The target was a DUF2442 domain-containing protein from Pseudomonas, or possibly one domain of it. Its binding site combined a largely helical patch with a neighboring strand.

Target sequence: MISKAKIKSVKPAPGKHALQVEFVNGKRYDVDLREHVRQFPALKPLEDLSLFATAQLGEWGFDVSWGDEIELAAVTLHRLALEQAGEVMPS

Starting antibody Fv: VH: QVQLQESGPGLVKPSETLSLTCTVSGFLLEYSGIHWVRQAPGKGLEWLGVIYVILIKAYNTPFTSRLTISVDTSKNQFSLKLSSVTAADTAVYYCARNDLDYIDHWGQGTLVTVSS VL: EIVLTQSPDFQSVTPKEKVTITCRASQSVGDSLHWYQQKPDQSPKLLIKHASESMSGIPSRFSGSGSGTDFTLTINSLEAEDAATYYCQQWYTSPLTFGQGTKLEIK

A model of the two together, with the target as the first chain:
Amino acid sequence: MISKAKIKSVKPAPGKHALQVEFVNGKRYDVDLREHVRQFPALKPLEDLSLFATAQLGEWGFDVSWGDEIELAAVTLHRLALEQAGEVMPS
Amino acid sequence: QVQLQESGPGLVKPSETLSLTCTVSGFLLEYSGIHWVRQAPGKGLEWLGVIYVILIKAYNTPFTSRLTISVDTSKNQFSLKLSSVTAADTAVYYCARNDLDYIDHWGQGTLVTVSS
Amino acid sequence: EIVLTQSPDFQSVTPKEKVTITCRASQSVGDSLHWYQQKPDQSPKLLIKHASESMSGIPSRFSGSGSGTDFTLTINSLEAEDAATYYCQQWYTSPLTFGQGTKLEIK
Repeated sequence: MISKAKIKSVKPAPGKHALQVEFVNGKRYDVDLREHVRQFPALKPLEDLSLFATAQLGEWGFDVSWGDEIELAAVTLHRLALEQAGEVMPS
Repeated sequence: QVQLQESGPGLVKPSETLSLTCTVSGFLLEYSGIHWVRQAPGKGLEWLGVIYVILIKAYNTPFTSRLTISVDTSKNQFSLKLSSVTAADTAVYYCARNDLDYIDHWGQGTLVTVSS
Repeated sequence: EIVLTQSPDFQSVTPKEKVTITCRASQSVGDSLHWYQQKPDQSPKLLIKHASESMSGIPSRFSGSGSGTDFTLTINSLEAEDAATYYCQQWYTSPLTFGQGTKLEIK
């Protein structure tokens, strides 16, 4: 698990399938999850925006969860954040 | 050719942690999830959860407090840990792969017995 | 959670006869309904995906139909090797669920 991807805070964006994520290095990104919610049956319950809005940071900052049933790792969110912002992943 | 093979101890004591490994080969992992499904003796199939290599996980609700599913992509290994086991956790445990919304390949299964 | 209810739970059947197994979903799953065969002491085997699409190598006597909430698996000339338990399964949404199973025995 990459420590650079540890999340400091997460906030669901009102009214859409996106997360506002701050990583421990202080950088902040809006991460769009609309396509992932559509593609993965594992994430399909999150089509309900009221459920999506329950996103919470895991105890150690290494994942985001919705209830106890659905998790998305911080390293995946970090990769998506950089890709969607047009930034190069560190080697 | 797709292969999945479960491994782990066949006997676990009550209150301990059940640990299993699924070793996979013969397919690209990128868009498939690996599921854990169990079957108590003489009973039906019970879905435990799924993990994708991109580290999306989903768990069945009754197991959320006791179950962890993980992956080590360098070894093509997926792991299941189920804590605080009781006799009700005695079952054949399968790992399986999905394509789209269906499971298309199953391991052979491994029997785990929870007994004193 | 989507509950899948199969009927019948158990059936004893004469070879060469037609067998019909139903699966009813507690809410619509579209065509995200799949059928598995499990012979004694074996892993489940996928027979039919997406309600009606037979997998490669499955005998033509097996067919599936339905959409939404009502689905049927049909075996059109039962053979002795078809003695097994049959499960329907959905993953239209999480959690993934199975029907309770239908056990077929051959007379």

All structures and binding effects here were predicted computationally, and none was measured. Residues are numbered sequentially along each chain, without an antibody numbering scheme.

In the starting model, heavy-chain CDR-H2 lay along the target's strand, with Leu55, Lys57 and Tyr59 forming backbone hydrogen bonds to target Ala73, Glu71 and Glu69, respectively. Heavy-chain Tyr52, Ile54 and Ile56 gathered around target Phe40, while light-chain CDR-L3 covered target Pro41, Ala42, Lys44 and Pro45.

## Heavy-chain I56V

The CDR-H2 mutation I56V was predicted to be deleterious relative to the start. Isoleucine had reached target Phe40, Leu43 and Leu72, whereas valine, one carbon smaller, kept only Leu43. This hydrophobic patch seemed to need the extra reach.

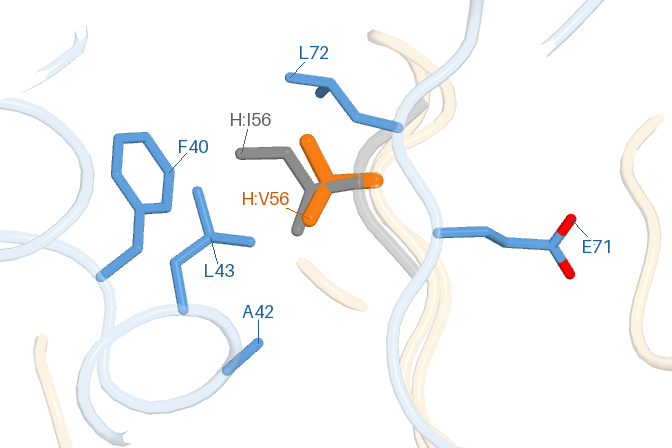
Heavy-chain I56V, with the old side chain in gray, the new one in orange and target residues, including Phe40, Leu43 and Leu72, in blue. In every panel, a dashed line is a polar contact in that particular model; the text counts only contacts that most of the models share.

## Heavy-chain D101R, light-chain W91P and S94K

Heavy-chain D101R with light-chain W91P and S94K was expected to hurt badly. In CDR-H3, Asp101 had grazed target Pro41, while light-chain Trp91 rested against that proline and Ser94 hydrogen-bonded to its backbone. The variant could not be placed reliably on the target, leaving its contacts unknown and no single mutation to blame.

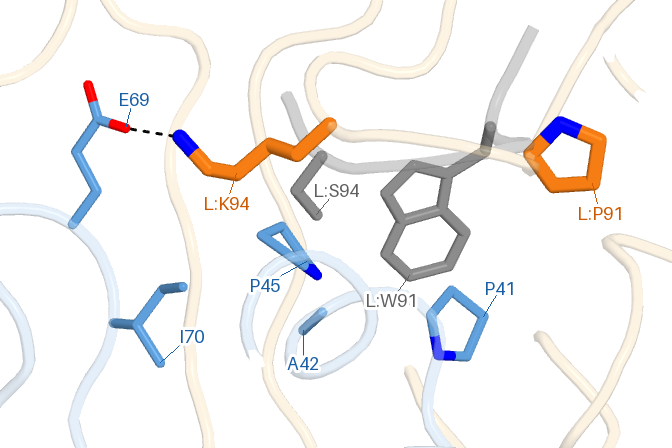
Light-chain S94K and W91P near target Pro41, Ala42 and Pro45.

## Heavy-chain D101L

On its own, D101L was predicted to be strongly deleterious. Leucine made fuller contact with target Pro41 than aspartate had, but light-chain Ser94 lost its hydrogen bond to that residue, and heavy-chain Lys57 stopped packing against target Glu71. The added hydrophobic contact may have come at the cost of the surrounding fit.

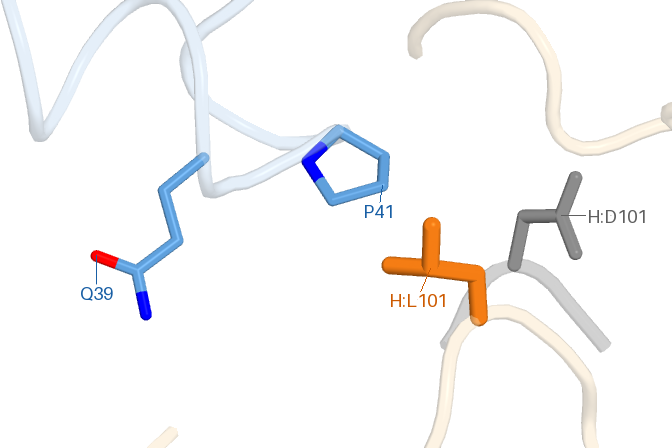
Heavy-chain D101L beside target Gln39 and Pro41.

## Heavy-chain L55A and A58W, light-chain Y92H

Combining heavy-chain L55A and A58W with light-chain Y92H was expected to hurt severely. The original residues had touched target Ala73, Ala42 and Lys44, respectively, and no dependable binding arrangement emerged without them. Trimming the leucine could have removed packing and the tryptophan could have crowded the helix, but these effects were not separated.

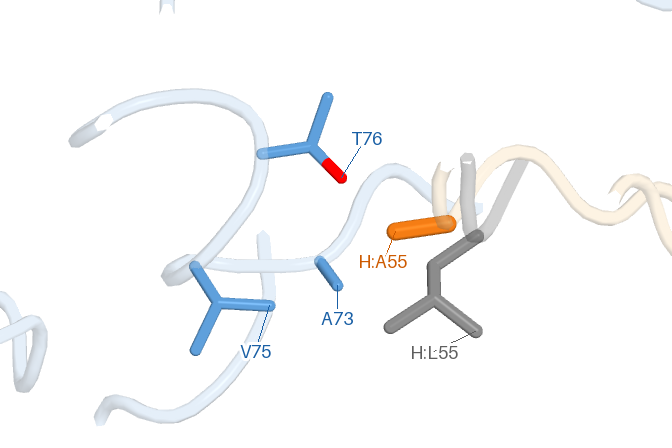
Heavy-chain L55A, overlaid on the earlier design's pose, with target Ala73, Val75 and Thr76.

## Light-chain S94M

In CDR-L3, S94M was predicted to be deleterious. Methionine kept serine's contact with target Ala42 but lost both the Pro45 contact and the hydrogen bond to Pro41. Packing shifted elsewhere too: target Ala42 gained heavy-chain Tyr52 as a partner while losing heavy-chain Ala58 and light-chain Trp91. The longer side chain probably fitted poorly so close to the helix.

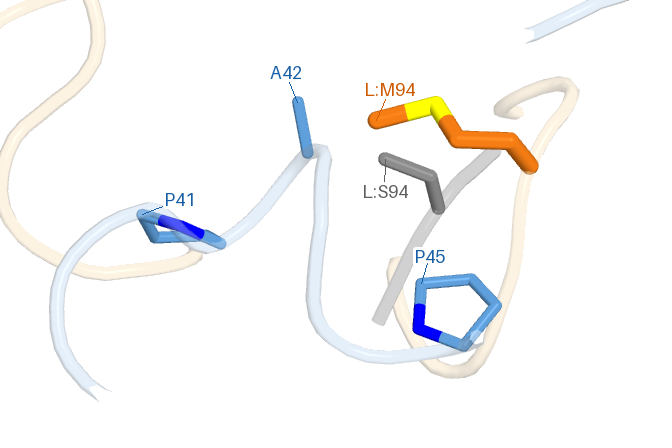
Light-chain S94M with target Pro41, Ala42 and Pro45.

## Heavy-chain A58N, light-chain W91Y and T93W

The variant carrying heavy-chain A58N and light-chain W91Y and T93W was predicted to be highly deleterious. The replaced residues had together covered target Pro41, Ala42 and Lys44, and the new complex was too uncertain to interpret. Added bulk at heavy-chain 58 or light-chain 93 was one possible cause.

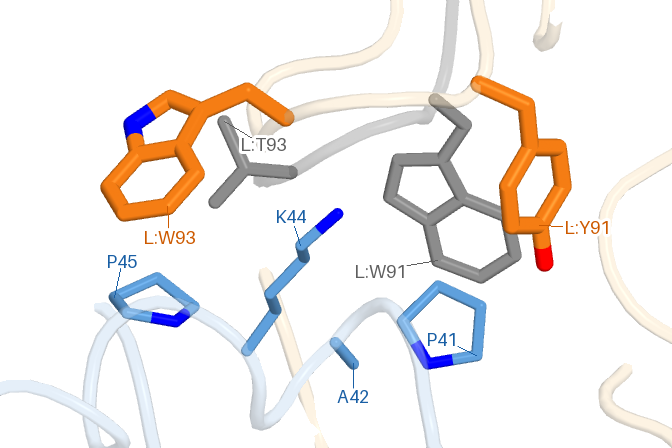
Light-chain T93W and W91Y near target Pro41, Ala42, Lys44 and Pro45.

## Heavy-chain L100I

The CDR-H3 mutation L100I was predicted to be neutral and was not kept. Leucine and isoleucine both only brushed target Pro41, so moving the side chain's branch point apparently mattered little.

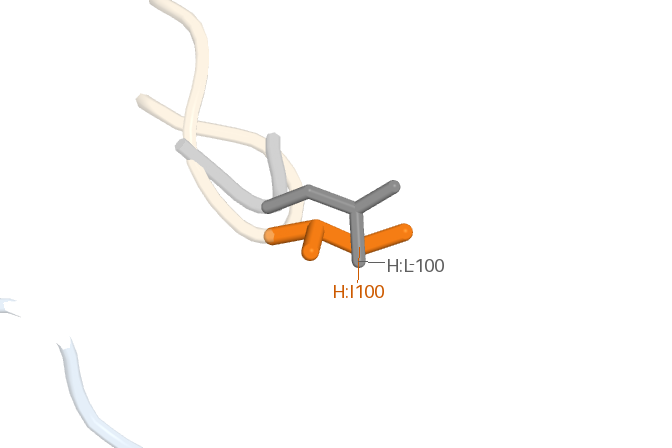
Heavy-chain L100I, with no target residue near enough to be drawn.

## Heavy-chain K57T and A58F, light-chain Y92I

Together, heavy-chain K57T and A58F and light-chain Y92I were expected to hurt greatly. The original residues had met target Glu71, Ala42 and Lys44, respectively, but the variant had no trustworthy placement. Threonine could in principle keep lysine's backbone hydrogen bond, so crowding or lost packing seemed plausible, though neither was tested alone.

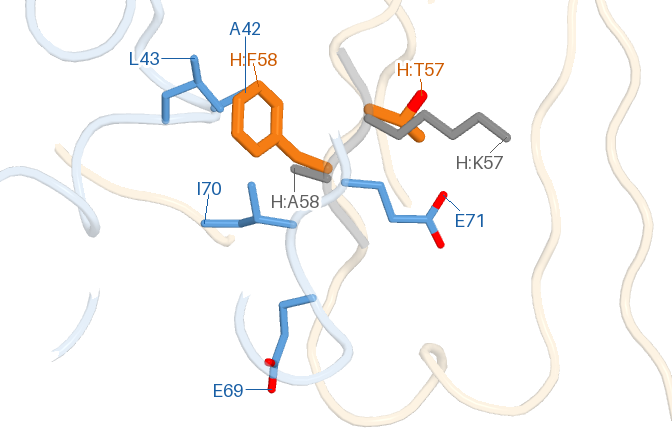
Heavy-chain A58F and K57T, superimposed on the earlier design's pose, with target Ala42, Leu43 and Glu69 to Glu71.

## Heavy-chain E30L

In CDR-H1, E30L was predicted to be beneficial, and this variant replaced the start as the best design so far. Neither glutamate nor leucine touched the target consistently, but heavy-chain Tyr52 gained a contact with target Ala42. Exchanging a charge for a hydrophobic group may have adjusted the neighboring loops, although that same contact had also appeared in the deleterious light-chain S94M variant.

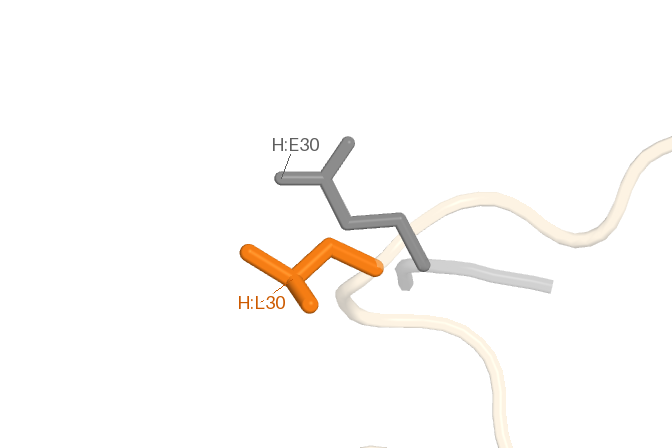
Heavy-chain E30L, with no target residue within drawing range.

## Heavy-chain Y52L and L100V, light-chain Y92M

Adding heavy-chain Y52L and L100V and light-chain Y92M to that design was predicted to be strongly deleterious. Heavy-chain Tyr52 had spanned target Phe40 and Ala42, heavy-chain Leu100 had skimmed target Pro41, and light-chain Tyr92 had lain against target Lys44. No convincing complex remained, perhaps because two aromatic surfaces were removed at once.

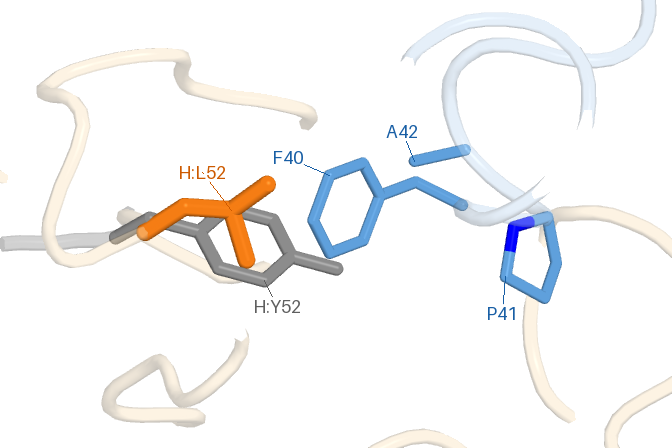
Heavy-chain Y52L beside target Phe40, Pro41 and Ala42.

## Heavy-chain I54Y and A58K, light-chain T93L

Heavy-chain I54Y and A58K, joined by light-chain T93L, were expected to hurt substantially. Heavy-chain Ile54 had touched target Phe40 and made a backbone hydrogen bond to target Thr76, while the other two positions met target Ala42 and Lys44. The new contacts could not be established. Larger CDR-H2 side chains may not have fitted, but the mutations could not be judged individually.

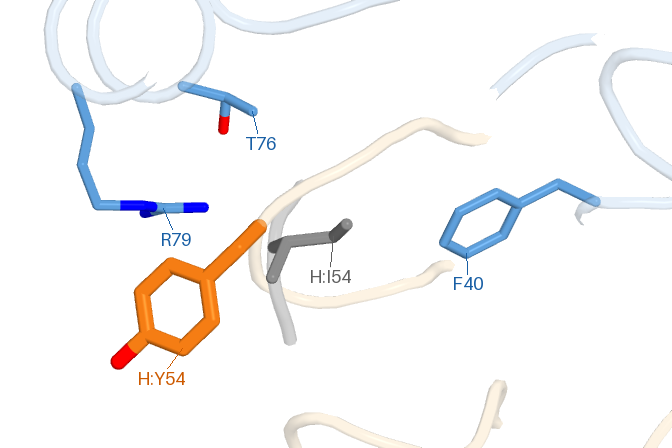
Heavy-chain I54Y, laid over the earlier design's pose, with target Phe40, Thr76 and Arg79.

## Heavy-chain I56L

I56L was predicted to be neutral, so isoleucine stayed. Leucine preserved the contacts with target Phe40, Leu43 and Leu72. Elsewhere, heavy-chain Tyr31 picked up target Gln39, and heavy-chain Lys57 lost its packing against target Glu71. Set beside the valine variant, this suggested that hydrophobic size mattered more here than branching.

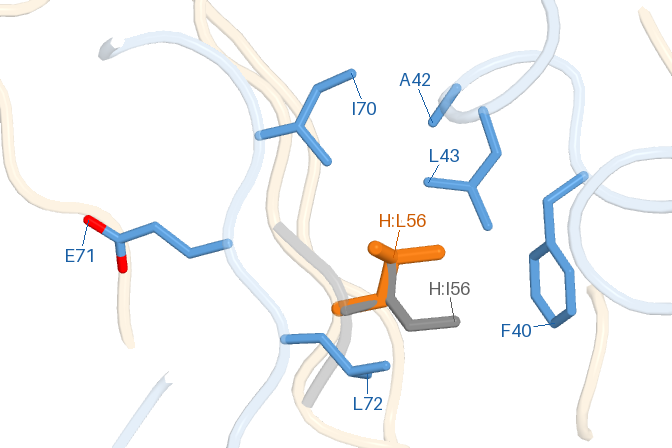
Heavy-chain I56L among target Phe40, Leu43 and Leu72.

## Light-chain W91T

The CDR-L3 mutation W91T was expected neither to help nor to hurt, and was not retained. Tryptophan had covered target Pro41 and Ala42, whereas threonine scarcely reached Pro41. Light-chain Ser94 lost its hydrogen bond to that proline, and heavy-chain Tyr31 gained target Gln39. The large ring appeared dispensable despite its contacts.

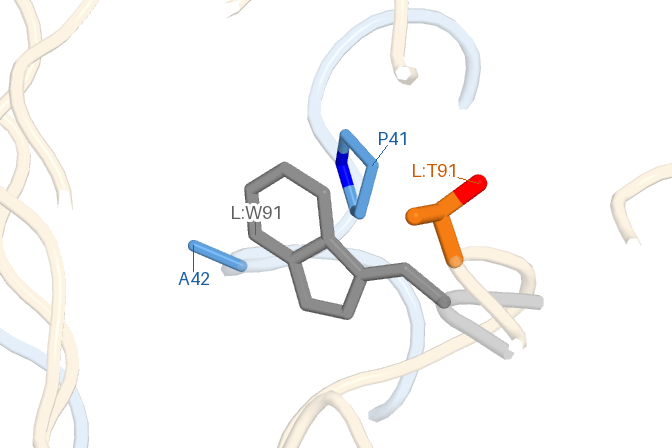
Light-chain W91T next to target Pro41 and Ala42.

## Heavy-chain Y31T

Y31T, in CDR-H1, was predicted to be neutral, leaving the best design so far unchanged. Threonine touched target Phe40 as tyrosine had in that design, suggesting that this contact needed no aromatic ring. Heavy-chain Lys57 lost its packing with target Glu71, and light-chain Ser94 its backbone hydrogen bond with target Pro41, at no evident net cost.

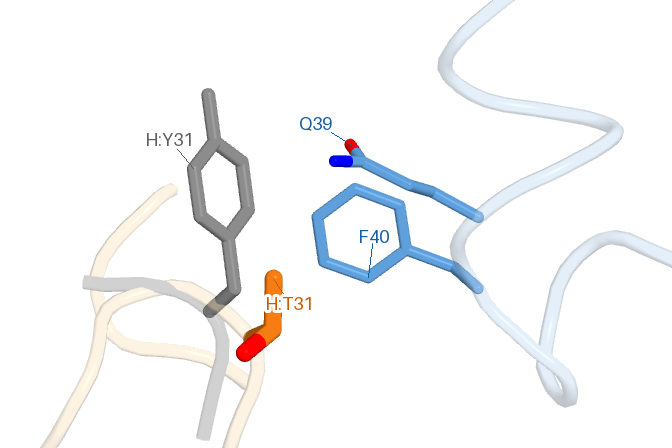
Heavy-chain Y31T with target Gln39 and Phe40.

## Light-chain W91D

A neutral effect was predicted for W91D, which was not carried forward. Aspartate reduced tryptophan's contacts with target Pro41 and Ala42 to a faint touch on Pro41, with the same changes elsewhere as threonine. Even a negative charge seemed tolerable, perhaps because the short side chain stayed mostly clear of the target.

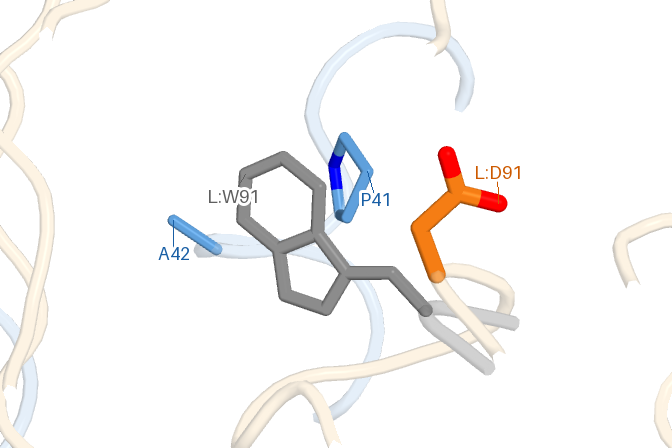
Light-chain W91D near target Pro41 and Ala42.

## Light-chain W91G

W91G was expected to help, and it joined heavy-chain E30L in the best design so far. Glycine gave up the packing against target Pro41 and Ala42, only grazing the proline, and light-chain Ser94 lost its hydrogen bond there. These contacts did not explain the gain. Since threonine and aspartate had also removed the ring without benefit, glycine's backbone freedom may have let the loop settle more comfortably.

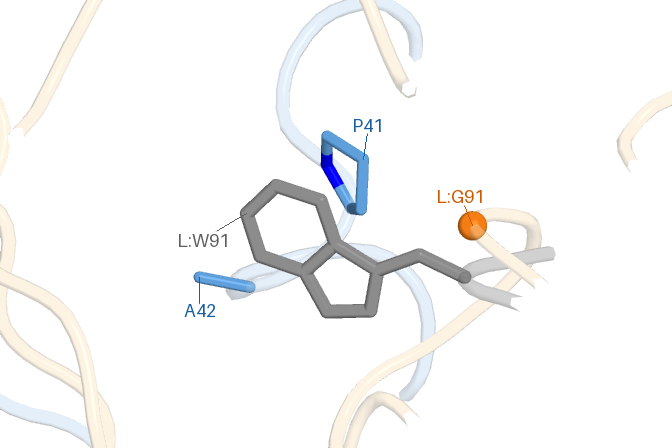
Light-chain W91G beside target Pro41 and Ala42.

## Heavy-chain L29D and N98S, light-chain D31S

Heavy-chain L29D and N98S with light-chain D31S were predicted to be beneficial, and all three were kept. These positions, in CDR-H1, CDR-H3 and CDR-L1 respectively, made no lasting target contact before or after mutation. Heavy-chain Leu100, however, now rested against target Phe40. An indirect change in loop shape was plausible, but no single mutation could be credited.

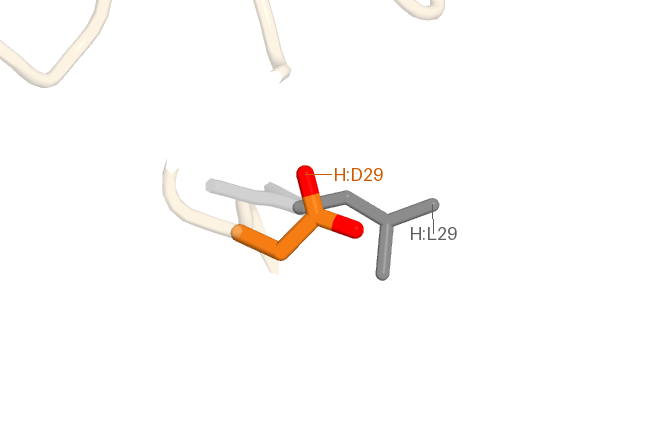
Heavy-chain L29D, with no target residue close enough to appear.

## The resulting design

The best design overall carried heavy-chain L29D, E30L and N98S and light-chain D31S and W91G. It was predicted to be far better than the start, with a confidently modelled interface.

Final sequence: VH: QVQLQESGPGLVKPSETLSLTCTVSGFLDLYSGIHWVRQAPGKGLEWLGVIYVILIKAYNTPFTSRLTISVDTSKNQFSLKLSSVTAADTAVYYCARSDLDYIDHWGQGTLVTVSS VL: EIVLTQSPDFQSVTPKEKVTITCRASQSVGSSLHWYQQKPDQSPKLLIKHASESMSGIPSRFSGSGSGTDFTLTINSLEAEDAATYYCQQGYTSPLTFGQGTKLEIK

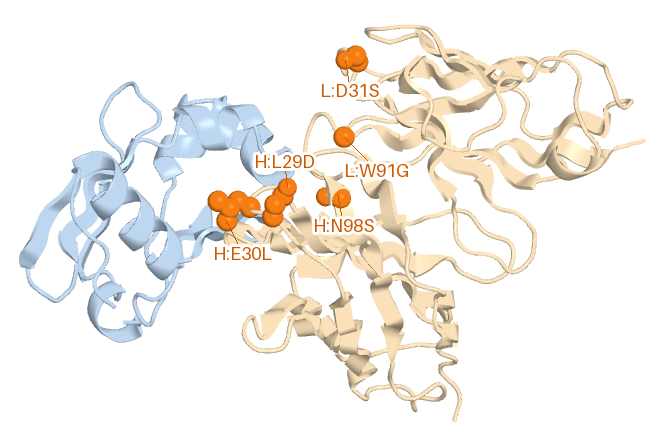
The whole final complex, with the target in pale blue, the antibody in pale orange and side chains that differ from the start as orange spheres.

## What this target wants from a binder

The predictions favored a binder that paired with the target's strand and surrounded target Phe40 with nonpolar side chains. Heavy-chain Leu55, Lys57 and Tyr59 supplied the backbone pairing, supported by framework Thr61 and Thr64 near target Asp68 and Glu69. Heavy-chain Tyr31, Tyr52, Ile54, Ile56 and Leu100 enclosed the phenylalanine. Heavy-chain position 56 did best with isoleucine or leucine, while heavy-chain 31 also accepted threonine.

Along the helix, the favored design kept small residues at heavy-chain Ala58 and light-chain Ser94, the latter ending up hydrogen-bonded to the backbone of target Pro41 and Ala42. Light-chain Tyr92 and Thr93 lay against target Lys44. Glycine was the best residue tried at light-chain 91, and the other gains came from loop positions outside the contact surface.

The predictions argued against shortening heavy-chain Ile56, replacing heavy-chain Asp101 with leucine, or putting methionine at light-chain 94. Every variant that enlarged heavy-chain Ala58 or replaced light-chain Tyr92 or Thr93 also fared much worse, though always alongside other mutations, so the case for preserving those residues was less certain.